# Nanobody substitutions against phosphopantetheine adenylyltransferase

The target is bacterial phosphopantetheine adenylyltransferase.

Target sequence: MRIAIYPGTFDPVTNGHLDILKRATEFFDEVIVAVAVDSNKTTLFSLEERIQLLETAAEELSQVKIRGFEGLTVEFARQCGANAIIRGLRAMQDFEYEFQLALMNKKLAADIETIFLMTQSEFSFISSSSIKWAASLKGNISEFVPPHVERAIYKKYHPEIDD

Starting nanobody, numbered sequentially rather than by an antibody scheme: EVQLVESGGGLVQPGGSLRLSCAASGFTFSKYYMYWVRQAPGKGLEWVSEISQGGNLTKYPQSVRGRFTISRDNAKNTLYLQMNSLRPEDTAVYYCAKEKYDYGRVQRFPDDLVRGQGTLVTVSS

Modelled complex:
């Protein structure tokens, strides 16, 4: 059985993340979305909220499991019996950073490969941070995230506005 | 200490329905995948159903798909299995089960599950 992990913060999940996830399920029998456990002061959504948004977004993907993790990505991958770590790429700056991470991970665990999937241009490939920035200024983000995620983001930034 | 207490088993005629419940305590219920597994007389453990932390991802083997429905109520720390159109081959002890490990590990069936004591379901005329 071929198992991959797809690690990230997912704060929150975006259409770009879901594109990568869907394509990853074509190559692996199981894809584990590995949600990084972060400090509340650095994320818009709690770990539980991020997992719930992912569960709703991925409910039609039968090959998917969603887990929180902390510590080294390769150690989590080894514990899961994963053969690969999946990362998405949007731009050249992403590649340089991701390449350095992949080299580190390979040095820490030679038996686990990092596989890069390029995000498709039709998903706009805007980061979670950029989407949150636009929403905080009341910008329209509907094309970048699923509807339930859009509502959750707006509720965080604009809770006083009539829903 | 993790405690899983199954209930709702009993004798039912073929074609009938039962709803199993599992009261969970000793851990943060909403943070774990939960499972139903069963053991028929003289057989090994068989996976029956799987449900994600929030309840949105469910999985079933072909033998029960369309007849059994797993659900959870995280506010009540309770796991459920609705069993419809029961057949004699569904006769087994049914166990509620939790993932063994906290963060980071995918649990392998059936060795990495924490099970309750089970509830007997007998499907017979």
């Amino acid at each position: 059985m071929r198992i991959a992990i797809y690690p990230g913060t997912f704060d929150p999940v975006t259409n770009g993340h879901l594109d990568i996830l869907k394509r990853a399920t074509e190559f692996f029998d199981e894809v584990i979305v590995a949600v990084a456990v972060d400090s509340n002061k650095t994320t818009l959504f709690s770990l539980e909220e991020r997992i719930q948004l992912l569960e709703t977004a991925a409910e039609e993907l039968s090959q998917v499991k969603i887990r929180g993790f902390e510590g080294l990505t390769v150690e989590f991958a080894r514990q899961c019996g994963a053969n690969a770590i999946i990362r998405g790429l949007r731009a050249m700056q992403d590649f340089e950073y991701e390449f350095q991470l992949a080299l580190m991970n390979k040095k820490l665990a030679a038996d686990i490969e990092t596989i890069f999937l390029m995000t498709q241009s039709e998903f706009s490939f805007i980061s979670s941070s950029s989407i949150k920035w636009a929403a905080s200024l009341k910008g329209n983000i509907s094309e970048f995230v699923p509807p339930h995620v859009e509502r959750a983001i707006y509720k965080k930034y604009h809770p006083e506005i009539d829903d | 200490e993790v405690q899983l207490v199954e209930s709702g088993g009993g004798l039912v005629q073929p074609g009938g329905s039962l709803r199993l419940s599992c009261a969970a305590s000793g851990f943060t219920f909403s943070k774990y995948y939960m499972y139903w597994v069963r053991q028929a007389p003289g057989k090994g453990l068989e996976w029956v159903s799987e449900i994600s932390q929030g309840g949105n991802l469910t999985k079933y083997p072909q033998s029960v798909r369309g007849r059994f429905t797993i659900s959870r109520d995280n506010a009540k720390n309770t796991l459920y299995l609705q069993m419809n159109s029961l057949r004699p081959e569904d006769t087994a002890v049914y166990y509620c089960a939790k993932e063994k490990y906290d963060y980071g590990r995918v649990q392998r069936f059936p060795d990495d599950l924490v099970r309750g004591q089970g509830t007997l379901v007998t499907v017979s005329s």

Every structure and binding outcome here is a prediction, with no experimental measurement behind it.

## CDR3 and the edge of CDR1

E99N seems to diminish predicted affinity sharply. In the starting design, Glu99 in CDR3 forms a salt bridge with target Arg67. Asparagine is shorter and neutral, and the variant has no reliable docked position. Loss of the charge pair is the likely cause, and Glu99 stays.

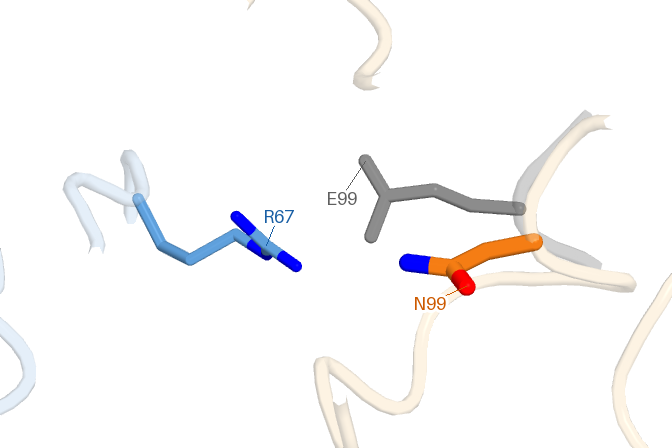
E99N overlaid on the earlier design's pose near target Arg67, with the old side chain in gray, the new one in orange and the target in blue. Here and below, any dashes link polar atoms that lie close in one sampled model; some don't hold up in repeat predictions, and the text doesn't count them.

Carrying K31R, the binder forms a predicted interaction that roughly matches that of the starting design. Lys31 in CDR1 has no lasting contact with the target, whereas arginine makes a salt bridge to target Glu48. An ion pair at the rim may gain little over leaving both charges in water, which could explain the lack of benefit. Lys31 is retained.

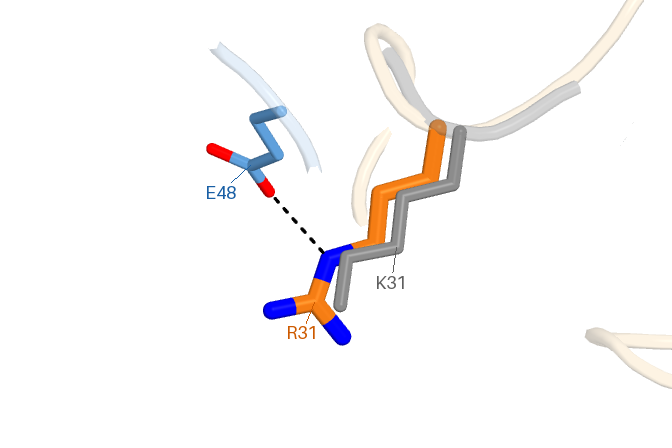
K31R shown with target Glu48.

In the predictions, G104D appears to compromise binding. Gly104 in CDR3 shares a main-chain hydrogen bond with target Gly68, which brings the two backbones close together. With aspartate, the binder cannot be placed with confidence. A charged side chain probably fits poorly at such close range, or disturbs a loop shape that glycine allows, so the substitution is dropped.

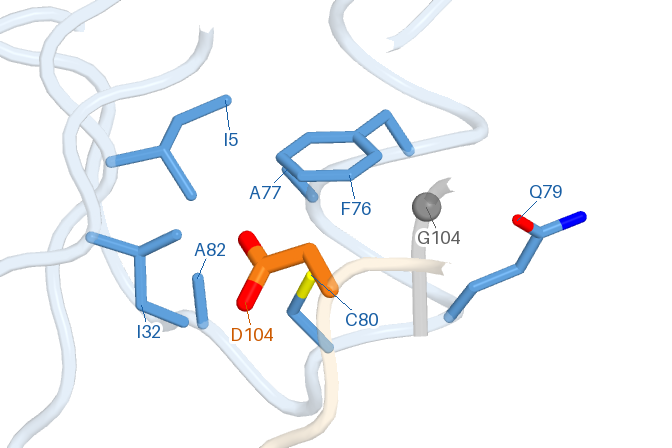
G104D overlaid on the earlier design's pose, with target residues including Ile32, Phe76, Gln79 and Cys80.

## The CDR2 turn at target Glu55

When introduced into this binder, G55K impairs predicted binding. Binder Gly55 is one of several consecutive CDR2 residues whose backbones hydrogen-bond to target Glu55. A lysine near that acid might look attractive, but the variant yields no dependable complex. The turn may need glycine's conformational freedom more than it needs a positive charge.

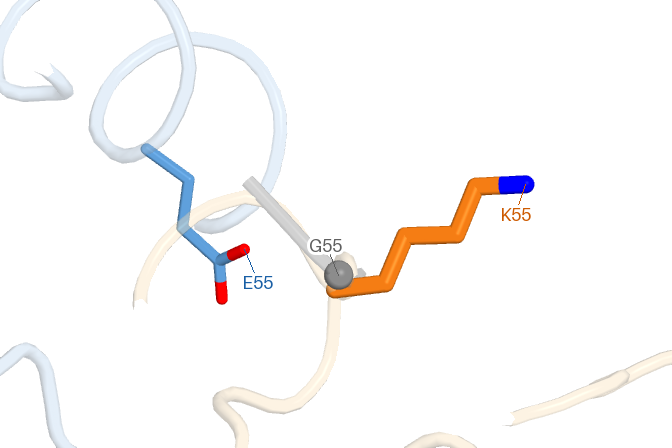
G55K in the binder, shown with target Glu55.

G54E seems to cost a great deal of predicted affinity. Binder Gly54 also hydrogen-bonds to target Glu55 through its backbone, and with glutamate here the binding mode becomes uncertain. Adding a side chain may strain the turn, and placing one carboxylate beside another probably makes matters worse. Both glycines stay.

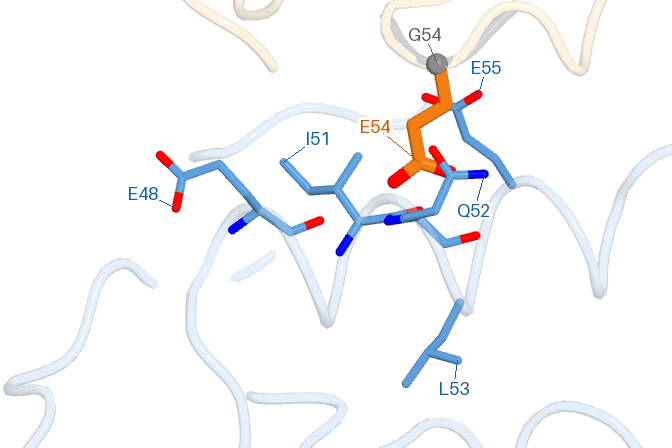
G54E overlaid on the earlier design's pose, with target residues including Glu48, Ile51, Gln52 and Glu55.

## CDR1 and CDR3 around target Arg67

With Y33W, the modelled interaction is far weaker than that of the starting design. Tyr33 in CDR1 lies against target Lys65 and Arg67 and hydrogen-bonds to the backbone of Ile66 between them. The tryptophan variant has no well-defined placement. Its larger ring lacks the hydroxyl and presumably cannot reproduce that fit along the strand.

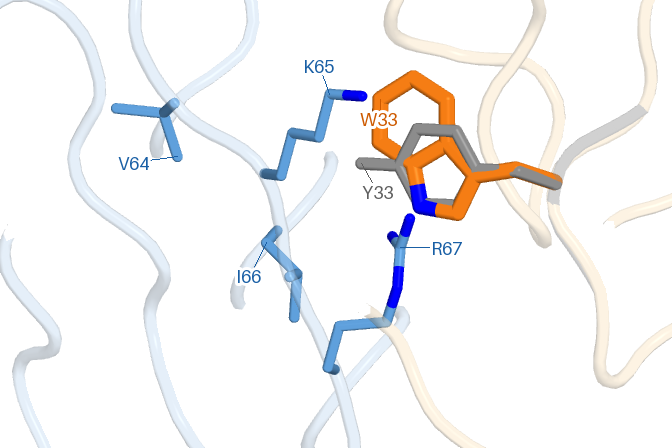
Y33W overlaid on the earlier design's pose beside target Val64, Lys65, Ile66 and Arg67.

By the calculations, R105L appears to compromise binding severely. Arg105 in CDR3 only grazes target Arg67, Phe76 and Gln79, yet leucine leaves the binder without a trustworthy pose. Such light contacts do not explain so large a loss. The starting sequence remains the best design so far.

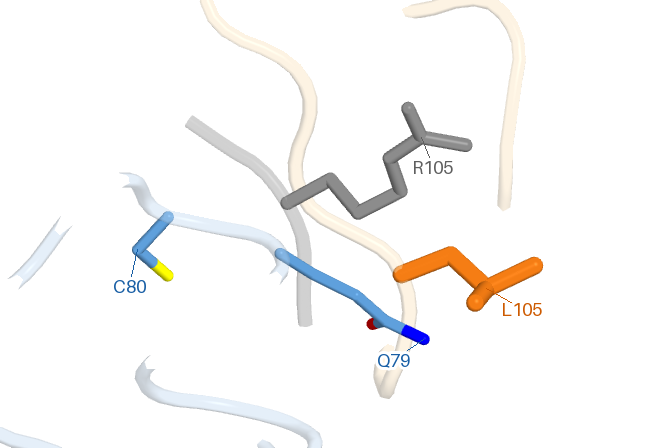
R105L shown with target Gln79 and Cys80.

## CDR2 and CDR1 along the helix and strand

Placed in CDR2, N56I improves predicted binding. Asn56 hydrogen-bonds to target Gln52, rests against target Glu55 and bonds to that glutamate through its backbone. Isoleucine instead lies along the target helix, touching Glu55, Thr56 and the nearby loop residue Glu59. Both hydrogen bonds disappear, as does the one from binder Gly55 to target Glu55.

Even polar residues offer carbon surface, and covering it apparently outweighs the lost bonds. N56I is carried forward in the best design so far.

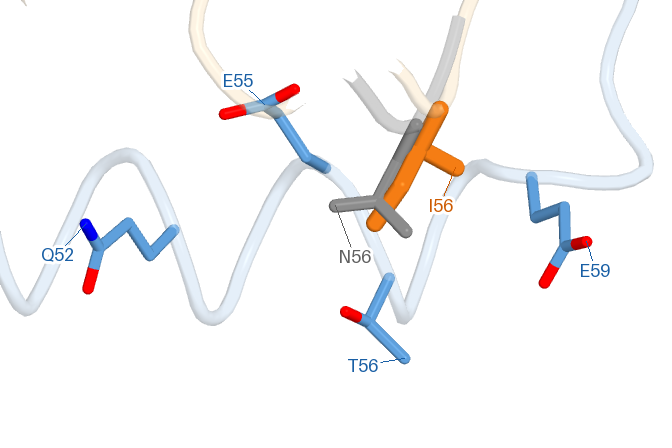
N56I shown with target Gln52, Glu55, Thr56 and Glu59.

L57H seems to reduce predicted affinity greatly relative to the N56I design. Leu57 in CDR2 nestles against target Glu59 and Ile66, and the histidine variant cannot be docked convincingly. A flat, polar imidazole is probably a poor replacement for a branched hydrocarbon next to the target's isoleucine. Leu57 is kept.

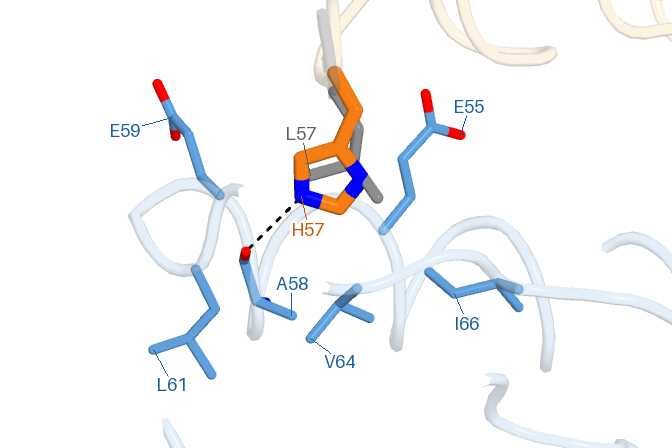
L57H shown with target residues including Ala58, Glu59, Val64 and Ile66.

Carrying Y33L, the binder is expected to interact more weakly than the best design so far. Leucine has neither the aromatic ring that lies against target Lys65 and Arg67 nor a hydroxyl for the Ile66 backbone, and its own contacts are uncertain. Taken with Y33W, this suggests that the site needs tyrosine's particular shape and hydrogen bond more than general hydrophobicity. Tyr33 stays.

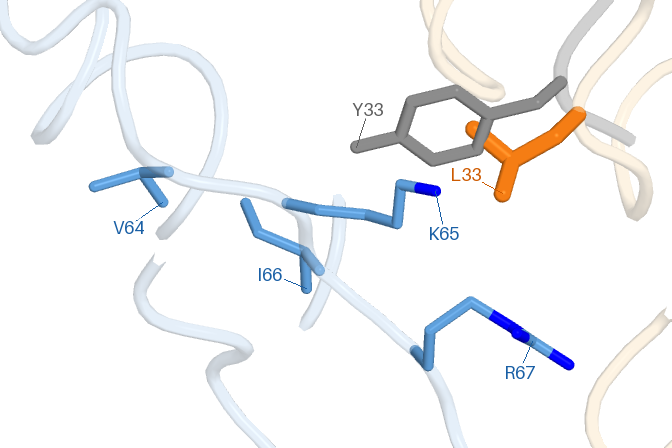
Y33L shown with target Val64, Lys65, Ile66 and Arg67.

## CDR3 and CDR2 at the flanking helices

In the predictions, R105P appears to boost binding. In the N56I design, Arg105 makes a backbone hydrogen bond to target Arg67. Proline sits against target Gln79 and Cys80, and the neighboring binder residue Val106 gains contacts with target Ile32 and Lys65.

Since leucine does so badly here, simply replacing the charge with a nonpolar group is unlikely to be the explanation. Proline's ring restricts the backbone and may hold CDR3 in a shape that seats both residues. R105P joins N56I in the best design so far.

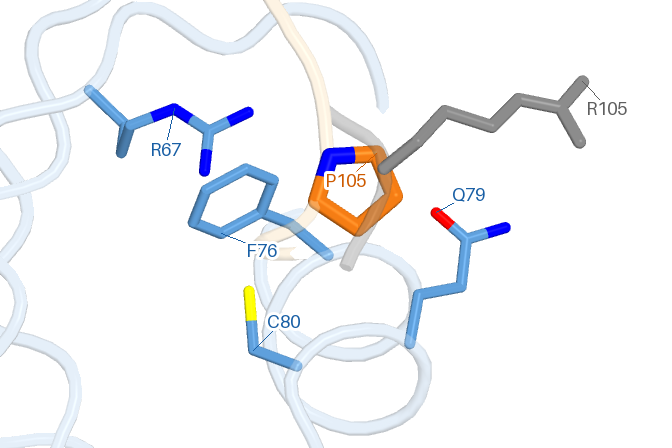
R105P shown with target Arg67, Phe76, Gln79 and Cys80.

When introduced into this design, S52R badly impairs predicted binding. Ser52 in CDR2 tucks against target Glu55 and hydrogen-bonds to it. Arginine could in principle pair with the glutamate, but no credible complex emerges. It is probably much too long for the space that serine occupies, and Ser52 is retained.

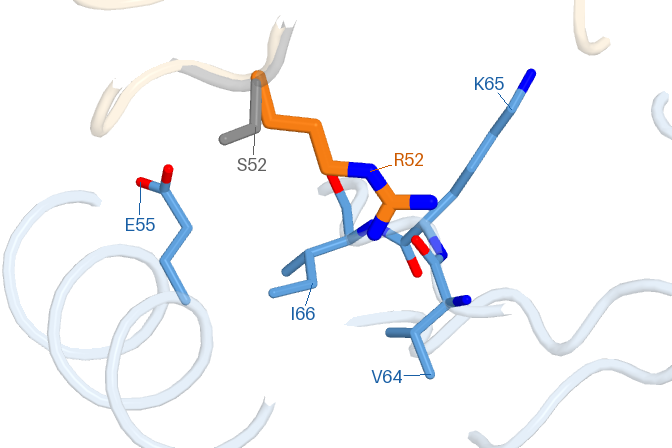
S52R overlaid on the earlier design's pose, with target Glu55, Val64, Lys65 and Ile66.

## CDR3 at target Glu30 and Arg67

R108Y seems to diminish predicted affinity. Arg108 in CDR3 forms a salt bridge with target Glu30 and a hydrogen bond to the backbone of target Cys80, although it also sits near the like charge of target Lys65. Tyrosine keeps a bond to Cys80 and adds packing against target Met1 and Ile3. Neither that packing nor relief from the repulsion appears to repay the lost salt bridge.

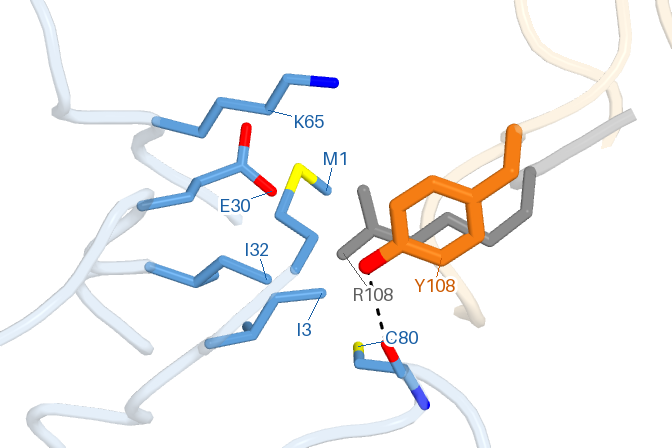
R108Y shown with target Met1, Ile3, Glu30, Ile32, Lys65 and Cys80.

With R108I, the computed interaction is far weaker than that of the best design so far. Isoleucine loses both the salt bridge to target Glu30 and the hydrogen bond to target Cys80, which it now merely brushes. The order of arginine, then tyrosine, then isoleucine suggests that each polar contact contributes. Arg108 stays.

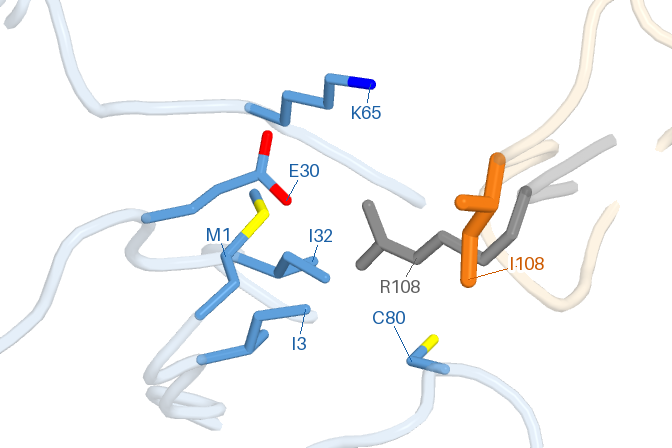
R108I shown with target Met1, Ile3, Glu30, Ile32, Lys65 and Cys80.

As modelled, E99Q appears to compromise binding heavily. Binder Glu99 both leans on target Arg67 and forms a salt bridge with it, while the glutamine variant has no settled pose. Glutamine is nearly the same size and shape as glutamate, so this points to the negative charge more clearly than E99N does. Glu99 is kept.

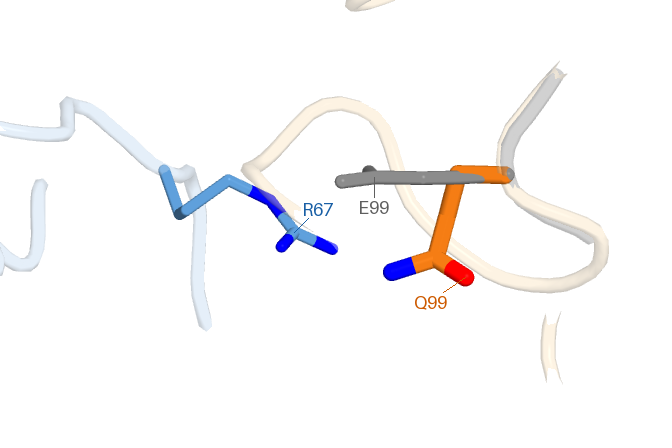
E99Q overlaid on the earlier design's pose near target Arg67.

Added to CDR3, Q107P greatly improves predicted binding. Gln107 makes no persistent target contact, and proline only just reaches target Arg67, so direct contacts do not account for the gain. A plausible reading is that proline stiffens the loop between binder Val106 and Arg108, lowering the cost of holding both against the target. Q107P is carried forward with N56I and R105P.

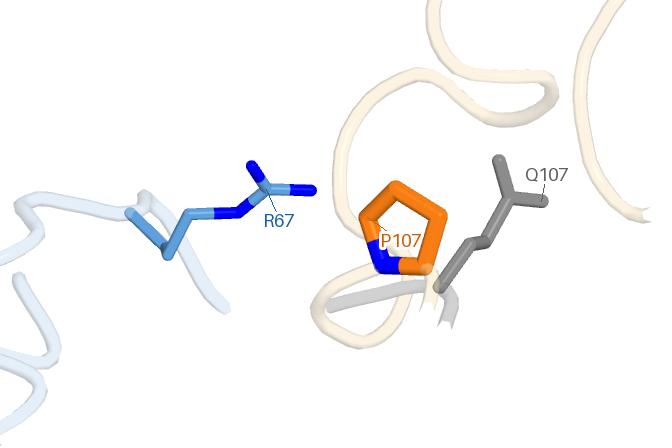
Q107P shown with target Arg67.

## CDR2 at target Gln52 and Glu55

G54L seems to lower predicted affinity relative to the best design so far. Leucine preserves Gly54's backbone hydrogen bond to target Glu55 and adds packing against target Gln52 and Glu55. Binder Gln53 and Ile56 also gain backbone bonds to that glutamate, and binder Leu57 comes into contact with it.

These added contacts do not explain a loss. Since glutamate is also unfavorable here, the turn may prefer a geometry that is easiest for glycine. Gly54 stays.

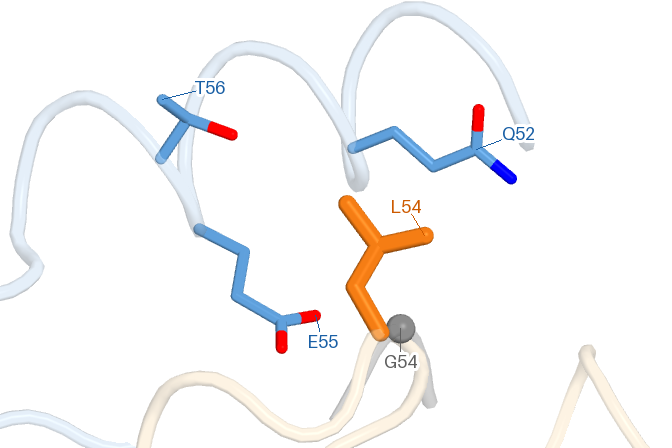
G54L shown with target Gln52, Glu55 and Thr56.

## The interface as a whole

The best design overall is N56I/R105P/Q107P. It is predicted to bind far better than the starting nanobody, and its interface is modelled with confidence.

Final sequence: EVQLVESGGGLVQPGGSLRLSCAASGFTFSKYYMYWVRQAPGKGLEWVSEISQGGILTKYPQSVRGRFTISRDNAKNTLYLQMNSLRPEDTAVYYCAKEKYDYGPVPRFPDDLVRGQGTLVTVSS

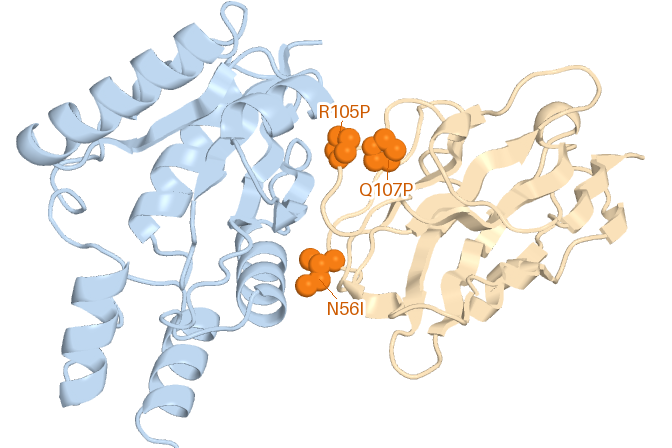
The whole final complex, with the target in pale blue, the binder in pale orange and the N56I/R105P/Q107P side chains as orange spheres.

The predictions favor a binder that meets the target's Lys65 to Gly68 strand with specific chemistry: tyrosine at binder position 33 for packing and a hydrogen bond, a negative charge at 99 for target Arg67, and glycine at 104. They also favor arginine at 108, which reaches both target Glu30 and the Cys80 backbone. Binder Glu50 pairs with target Lys65, and binder Tyr103 and Val106 supply packing, though no variant tests these three.

Around target Glu55, the preference is for a compact CDR2 turn with serine at 52 and glycines at 54 and 55, followed by branched nonpolar side chains, isoleucine at 56 and leucine at 57. In CDR3, prolines at 105 and 107 are favored, probably for the loop shape they support.

The predictions argue against removing the charge at 99 or 108, putting bulky or charged residues at 52, 54, 55 or 104, replacing Tyr33 with tryptophan or leucine, and using histidine at 57 or leucine at 105. Extra contacts alone, as with K31R and G54L, are not enough to raise predicted affinity for this target.